User: The target is an IS200/IS605 family transposase from Clostridia: MNTQYKTTRHAKFLINYHFVWIPKYRRKILDDPKVVDLIKNTIIELSEKYNYDILAMEIMPDHMHLQISAIPQYSPAELMNKIKGVTGFRISKQFPELKARGKIWTNSYFCATTGNVSTETIKKYIEEQWSKIE

The starting nanobody, numbered sequentially along its chain, is: QVQLVESGGGLVQAGGSLRLSCAASGFTSSIAVMNWFRRAPGKEREFVAAIGWKSGKTFYTDSVQGRFTISRDHAKNTVSLQMNSLRPEDTAVYYCAAILGVVTGSGDYWGQGTRVTVSA

Predicted complex (target, then binder):
């Protein structure tokens, strides 16, 4: 029996996302434990509202990894917009010195629908984002 | 601070079983998720399994579904990974990790790892 499938009234599904996103301007804002805690607490809080389960979360000094099991109601774009929007807002409010050059996060994110993505694929995405610094 | 110590690795023949254990100590009351990941020689670290600390809900990567079982023991602050029907491709160093939802800062934690070798 496969117990990790979720069931709603009209669907049986297994929807996993691996998200990666980065701070704007190559900033290493994720070194501060207080910033990290705020991000983690926010993502955990949003998991109840948007009915996703956190499988793994890794916060590097200059980028984030988040793996979740989600429900069909919310697209990956909706989930990322909310996660980046709320974390960015809270970071800016609680740590106003961190928004000296503008937004906390870039406008983009990486998403794969498998649970494991190669480091080379992720590095390529990050390097492509850094080359777009406008 | 949270400290994680993995144990239970070893050498086993294909088709065999091992049980990994991860003991958490320190500020463990704030644990939200415990998980296992692994790194095979020459490969990237990959997610294996997760368990919601409060909810008990379990999640697995496709390649281990049905063979591995993650469980938790609140009294001992441990998470375990029962690995059955082991295959040579399960050979890796296995790491336990914790995701904490505390106000005061502790980064992500994982242990030093425990080696599992599955011989053909």
């Amino acid at each position: 029996m496969n117990t990790q499938y979720k069931t709603t009234r009209h669907a049986k599904f297994l929807i996993n996302y691996h998200f990666v996103w980065i701070p704007k301007y190559r900033r290493k804002i994720l070194d501060d434990p207080k910033v990290v805690d705020l991000i983690k607490n926010t993502i955990i809080e949003l998991s109840e509202k948007y009915n996703y389960d956190i499988l793994a979360m890794e916060i590097m000094p200059d980028h984030m990894h988040l793996q979740i099991s989600a429900i069909p109601q919310y697209s990956p774009a909706e989930l990322m917009n909310k996660i980046k929007g709320v974390t960015g807002f809270r970071i800016s409010k609680q740590f106003p010195e961190l928004k000296a050059r503008g937004k906390i996060w870039t406008n983009s994110y990486f998403c794969a629908t498998t649970g494991n993505v190669s480091t080379e694929t992720i590095k390529k995405y990050i390097e492509e984002q850094w080359s777009k610094i406008e | 601070q949270v400290q994680l110590v993995e144990s239970g690795g070893g050498l086993v023949q294909a088709g065999g079983s091992l049980r990994l254990s991860c003991a958490a100590s320190g500020f463990t009351s704030s644990i939200a998720v415990m998980n296992w990941f692994r790194r095979a020689p020459g490969k990237e670290r990959e997610f294996v399994a997760a368990i919601g600390w409060k909810s008990g809900k379990t999640f697995y990567t496709d390649s281990v579904q049905g063979r591995f079982t993650i469980s938790r023991d609140h009294a001992k602050n441990t998470v375990s990974l029962q690995m059955n029907s082991l295959r040579p491709e399960d050979t890796a160093v296995y790491y336990c990790a914790a995701i904490l939802g505390v106000v005061t800062g502790s980064g992500d934690y994982w242990g030093q790892g425990t080696r599992v070798t599955v011989s053909a």

Expert: All structures and binding effects here are computed rather than measured.

User: After swapping the binder's Ala50 to Tyr and Phe59 to Arg, does it attach better than the starting design?

Expert: No, it is predicted to attach less well, so the starting design remains the template, the best version so far. Both original CDR2 residues rest against target Leu55, and Phe59 also meets target Asp53 and Ser69. The variant has no reliable bound structure. Added bulk and charge may suit this leucine poorly, but the two effects cannot be separated.

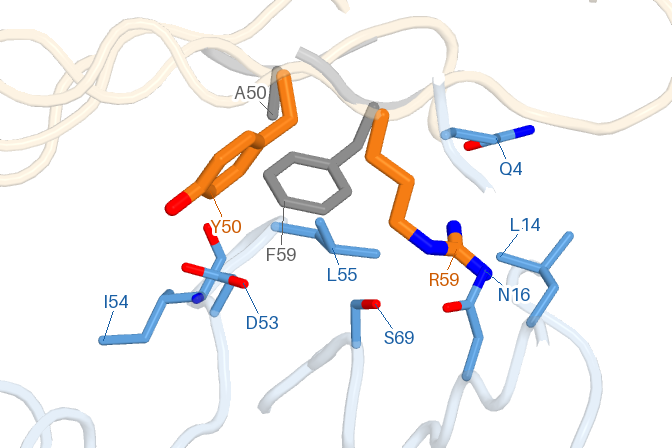
Ala50 to Tyr and Phe59 to Arg overlaid on the template near target Asp53, Leu55 and Ser69, with old side chains gray, new ones orange and target residues blue. Only one of the repeated predictions is pictured each time, with dashes for its possible hydrogen bonds; the text counts only contacts that most of the models share.

User: Imagine the template with only Leu100 to Asp and Val103 to Tyr. How does its affinity compare?

Expert: Predicted affinity is lower, and neither swap is kept. In CDR3, Leu100 only grazes target Lys40 and Ile44, while Val103 brushes target Asp37 and Asn41. The new residues cannot be placed with confidence, and those faint original contacts do not explain the loss.

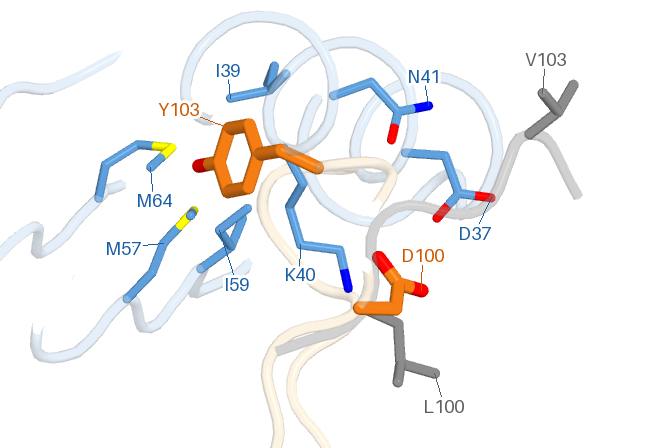
Leu100 to Asp and Val103 to Tyr overlaid on the template near target Asp37, Lys40 and Asn41.

User: What's the binding verdict on Leu100 to Trp with Ser106 to Glu?

Expert: Unfavorable: modelled binding is weaker, so the template stands. Like Leu100, the binder's Ser106 lies lightly against a target helix, in its case at Asp37 and Lys40. Both replacements are larger and might crowd the loop, though without a dependable pose that is only a guess.

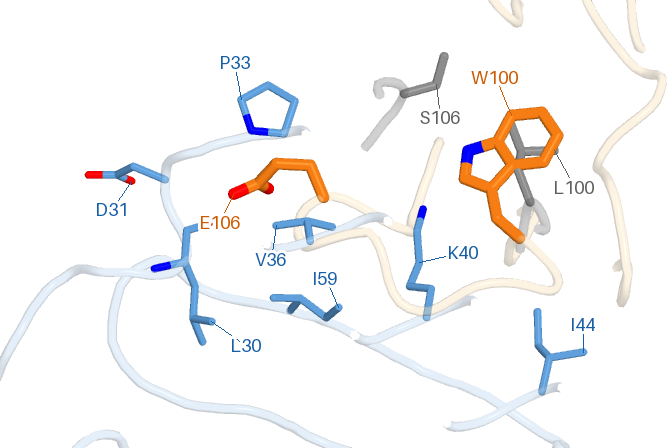
Leu100 to Trp and Ser106 to Glu overlaid on the template near target Val36, Lys40 and Ile44.

User: Does Val103 to Ser bind more tightly than the template?

Expert: No, it is expected to bind about as tightly, and valine stays. Valine skims target Asp37 and Asn41, whereas serine skims only Asp37. The valine side chain probably contributes little, so a small polar replacement has little to lose.

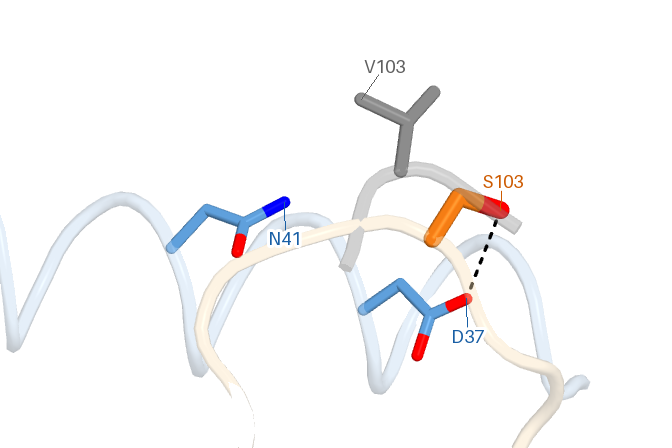
Val103 to Ser beside target Asp37 and Asn41.

User: Does the variant with Gly101 to Lys and Asp108 to Gln lose affinity?

Expert: No, it gains a great deal of predicted affinity, and both CDR3 swaps enter the template. Gly101 hardly reaches target Asn41 and Ile44, while lysine, with its long hydrocarbon stem, packs against Ile44. Asp108 forms a salt bridge with target Lys40 and a hydrogen bond to the backbone of target Ile59. Glutamine trades these for packing along target Ala56, Met57 and Glu58, plus hydrogen bonding to the Met57 backbone, including a link between the main chains.

Elsewhere, binder Val33 gains contact with target Ile54, binder Ile99 shifts from target Met57 to Lys40, and binder Leu100 gains a backbone hydrogen bond with that lysine. The loop seems to settle better against both helix and strand, although neither swap can take the credit alone.

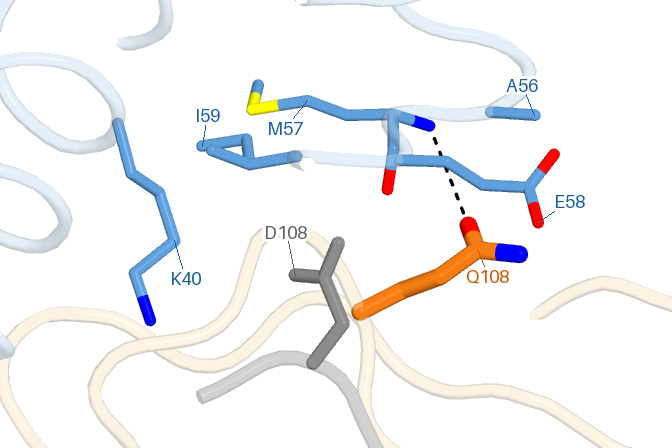
Asp108 to Gln beside target Lys40, Ala56, Met57, Glu58 and Ile59.

User: With Ile99 to Ala and Gln108 to Asp, does the binder attach better than this new template?

Expert: No, it is predicted to attach far less well, and both swaps are dropped. In the template, Ile99 leans on target Lys40 and Ala56, and Gln108 lies along the target strand around Met57. No trustworthy pose emerges for the variant. Alanine plausibly removes hydrophobic packing, while aspartate may put an unwelcome negative charge near target Glu58.

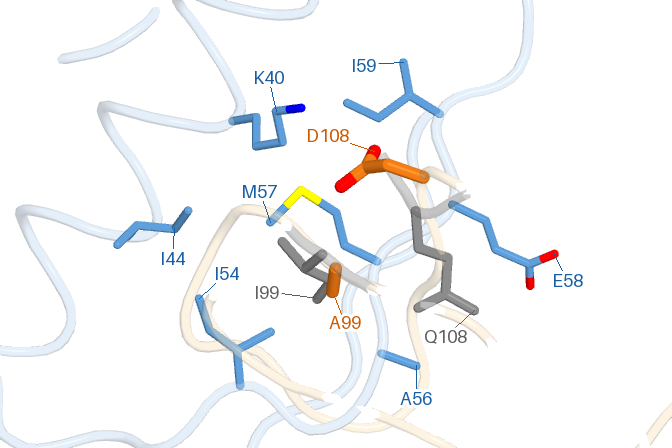
Ile99 to Ala and Gln108 to Asp overlaid on the template near target Lys40, Ala56, Met57 and Glu58.

User: Suppose the only difference from the template is Phe59 to Gln. How does affinity compare?

Expert: Computed affinity is much lower, so phenylalanine stays. Its ring sits against target Lys6, Asp53, Leu55 and Ser69 in this template. Where glutamine would sit is uncertain, but a flexible polar side chain is probably a poor substitute for a broad, flat hydrophobic surface.

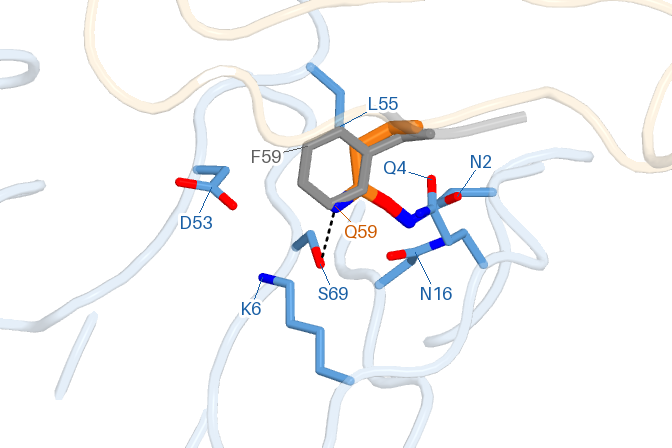
Phe59 to Gln near target Lys6, Asp53, Leu55 and Ser69.

User: What's the verdict on Ile99 to Asn with Gly107 to Ile?

Expert: Unfavorable: predicted binding is far weaker, and the template is unchanged. Ile99 supplies packing against target Lys40 and Ala56, while Gly107 just brushes target Val36, Lys40, Met57 and Ile59. The variant's bound arrangement is unresolved. Asparagine may be too polar, or isoleucine may not fit where glycine lets CDR3 pass close to the target.

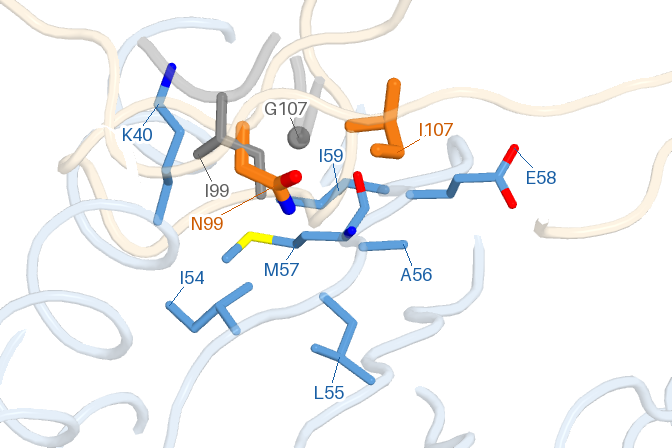
Ile99 to Asn and Gly107 to Ile overlaid on the template near target Lys40, Ala56, Met57 and Ile59.

User: Does Ile99 to Thr with Lys101 to Ser bind more tightly?

Expert: No, it is modelled as binding far less tightly and is set aside. The original side chains cover target Lys40, Ala56 and Ile44, and their shorter polar replacements cannot be positioned reliably. Each step that replaces binder Ile99 fares badly, which suggests its hydrophobic bulk matters, but each also includes another swap.

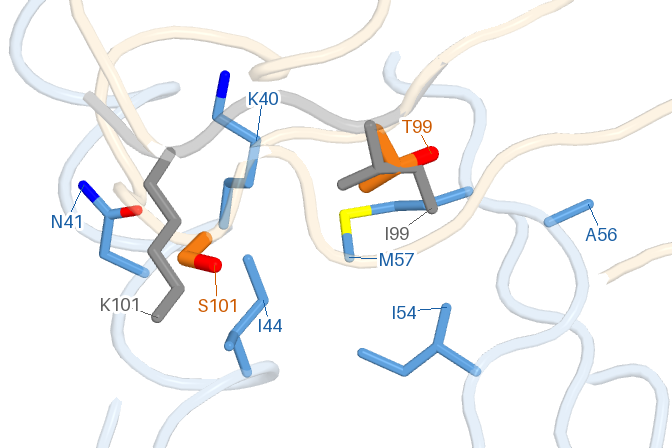
Ile99 to Thr and Lys101 to Ser overlaid on the template near target Lys40, Ile44 and Ala56.

User: Does Gly105 to Val cost the binder affinity?

Expert: Yes, the predicted loss is large, so glycine is retained. This CDR3 glycine makes a backbone hydrogen bond with target Asp37, whereas valine rests on target Pro33. Binder Thr104 and Ser106 also lose their hydrogen bonds to target Lys40, and binder Val33 leaves target Ile54. Valine branches close to the backbone and may force the loop into a less suitable shape.

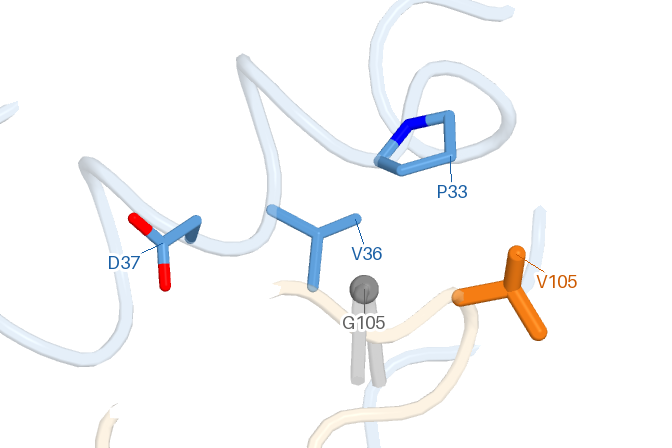
Gly105 to Val beside target Pro33, Val36 and Asp37.

User: After Asn35 to Leu, does the binder attach better?

Expert: No, it is expected to attach much less well, and the swap is not kept. Asn35, in CDR1, hydrogen bonds to the backbone of target Leu55. Leucine is similar in size, but its side chain cannot make that bond. This is a likely cause, although the variant yields no convincing pose.

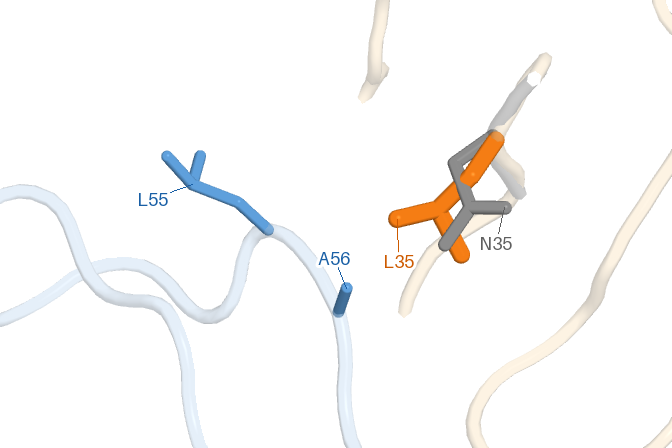
Asn35 to Leu overlaid on the template near target Leu55 and Ala56.

User: Picture the template with just Gly52 to Lys. Where does its affinity stand?

Expert: Far below the template's in the predictions, so glycine stays. Gly52, in CDR2, has no consistent contact with the target. Lysine packs against target Asp53 and forms a salt bridge with it, but binder Val33 loses target Ile54 and binder Phe59 loses target Lys6. Making room for the long side chain may cost more in neighboring packing than the charge pair returns.

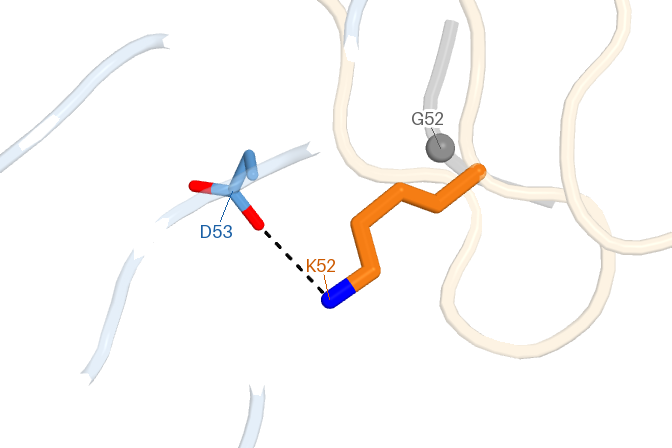
Gly52 to Lys beside target Asp53.

User: What's the binding verdict on Ala50 to Met?

Expert: Unfavorable: computed binding is much weaker, and alanine remains. Its methyl group fits against target Leu55, while methionine's placement is unclear. Because methionine is also hydrophobic, size is the likelier problem. That reading also fits the earlier step that includes tyrosine here.

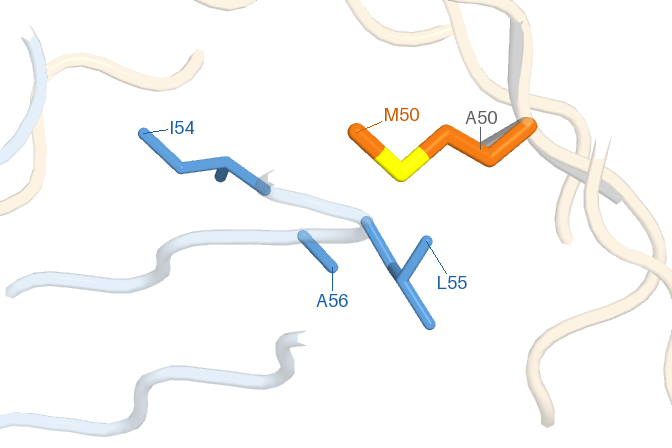
Ala50 to Met overlaid on the template near target Ile54, Leu55 and Ala56.

User: Does Phe59 to Leu with Ser106 to Tyr bind more tightly than the template?

Expert: No, it is predicted to bind far less tightly, and neither swap carries forward. Phe59 spans the patch around target Leu55, and Ser106 has a backbone hydrogen bond with target Lys40. There is no dependable structure for the pair. Leucine may cover too little surface, tyrosine may crowd CDR3, or both.

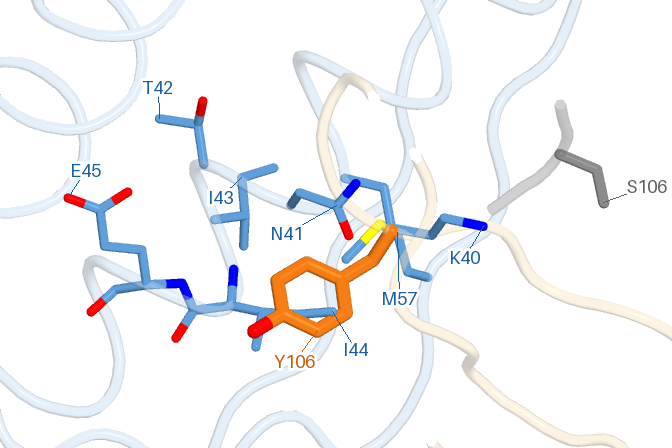
Ser106 to Tyr overlaid on the template near target Lys40, Asn41 and Ile44.

User: Does Phe59 to Met on its own lose affinity?

Expert: Yes, modelled affinity falls sharply, so the template holds. The contacts with target Lys6, Asp53, Leu55 and Ser69 cannot be confirmed for methionine, since its pose is uncertain. Being hydrophobic is apparently not enough here. Taken with the other replacements, this points to the shape and rigidity of the aromatic ring.

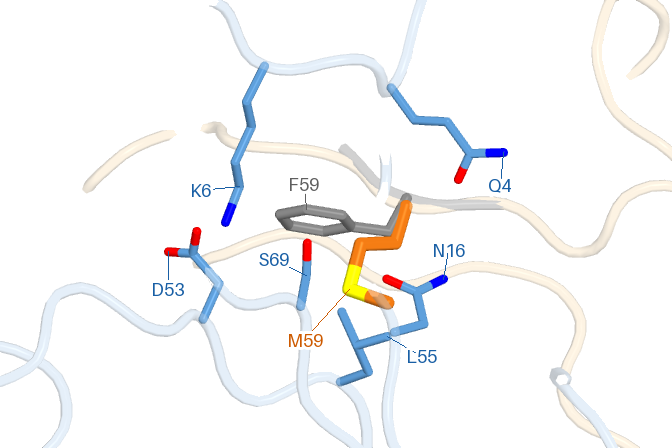
Phe59 to Met overlaid on the template near target Lys6, Asp53, Leu55 and Ser69.

User: With Gly105 to Ser and Ser106 to Glu, does the binder attach better?

Expert: No, predicted attachment is about as before, and the template is kept. Binder position 105 exchanges its backbone hydrogen bond with target Asp37 for packing against target Asp31. Glu106 preserves the backbone bond with target Lys40. Binder Ile99 moves from target Lys40 to Met57, binder Val103 picks up target Pro33, and binder Thr104 loses its bond to Lys40.

The gains and losses seem to balance. Glycine is therefore not essential at 105, at least alongside Glu106, and small serine may fit where branched valine does not.

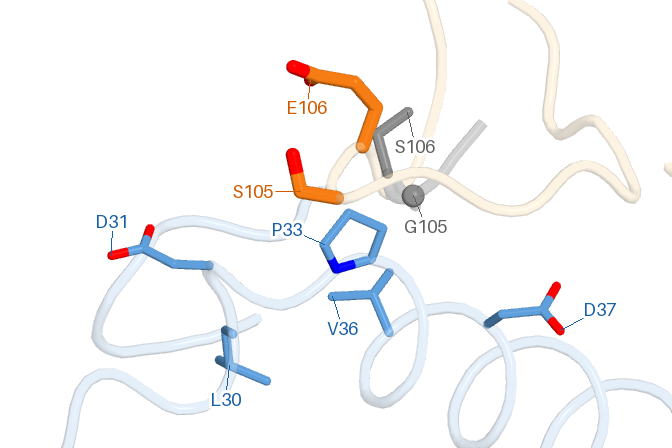
Gly105 to Ser and Ser106 to Glu near target Asp31, Pro33 and Asp37.

User: Imagine changing only Val103 to Tyr. How does affinity compare with the template's?

Expert: Predicted affinity is higher, and this variant becomes the template. Valine scarcely reaches target Asp37, while tyrosine packs against it, and binder Val102 gains a backbone hydrogen bond with target Lys40. The larger ring probably helps seat CDR3 on the helix. The earlier loss with this swap may thus reflect its partner, Leu100 to Asp, although that step also uses a different template.

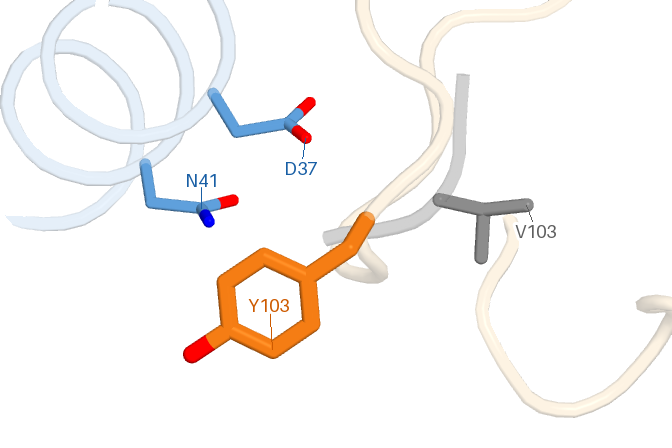
Val103 to Tyr beside target Asp37 and Asn41.

User: Which design ranks best overall?

Expert: The one carrying Gly101 to Lys, Val103 to Tyr and Asp108 to Gln. It is predicted to bind far better than the start, with moderate confidence in the modelled interface.

Its sequence is: QVQLVESGGGLVQAGGSLRLSCAASGFTSSIAVMNWFRRAPGKEREFVAAIGWKSGKTFYTDSVQGRFTISRDHAKNTVSLQMNSLRPEDTAVYYCAAILKVYTGSGQYWGQGTRVTVSA

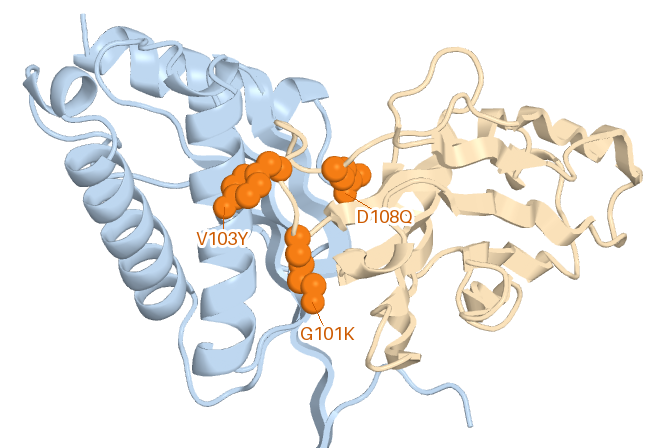
The whole final complex, with the target pale blue, the binder pale orange and side chains that differ from the start as orange spheres.

User: What does this target want from a binder?

Expert: Around target Leu55, the predictions favor a close fit from the binder: an aromatic ring at 59, a small side chain at 50 and a hydrogen-bonding asparagine at 35. In CDR3 they favor hydrophobic Ile99, the pairing of long Lys101 on target Ile44 with neutral Gln108 along target Met57, and aromatic Tyr103 against target Asp37. The loop's backbone adds hydrogen bonds to target Asp37 and Lys40.

Framework contacts extend the interface, including binder Arg45 with target Glu58 and binder Phe47 with target Leu55, though no step tests them.

The predictions disfavor extra bulk at binder positions 50 and 52, valine at 105, leucine at 35 and loss of the ring at 59. Smaller or polar residues at 99 also look risky. Even a new salt bridge may be a poor trade when it disturbs the surrounding packing.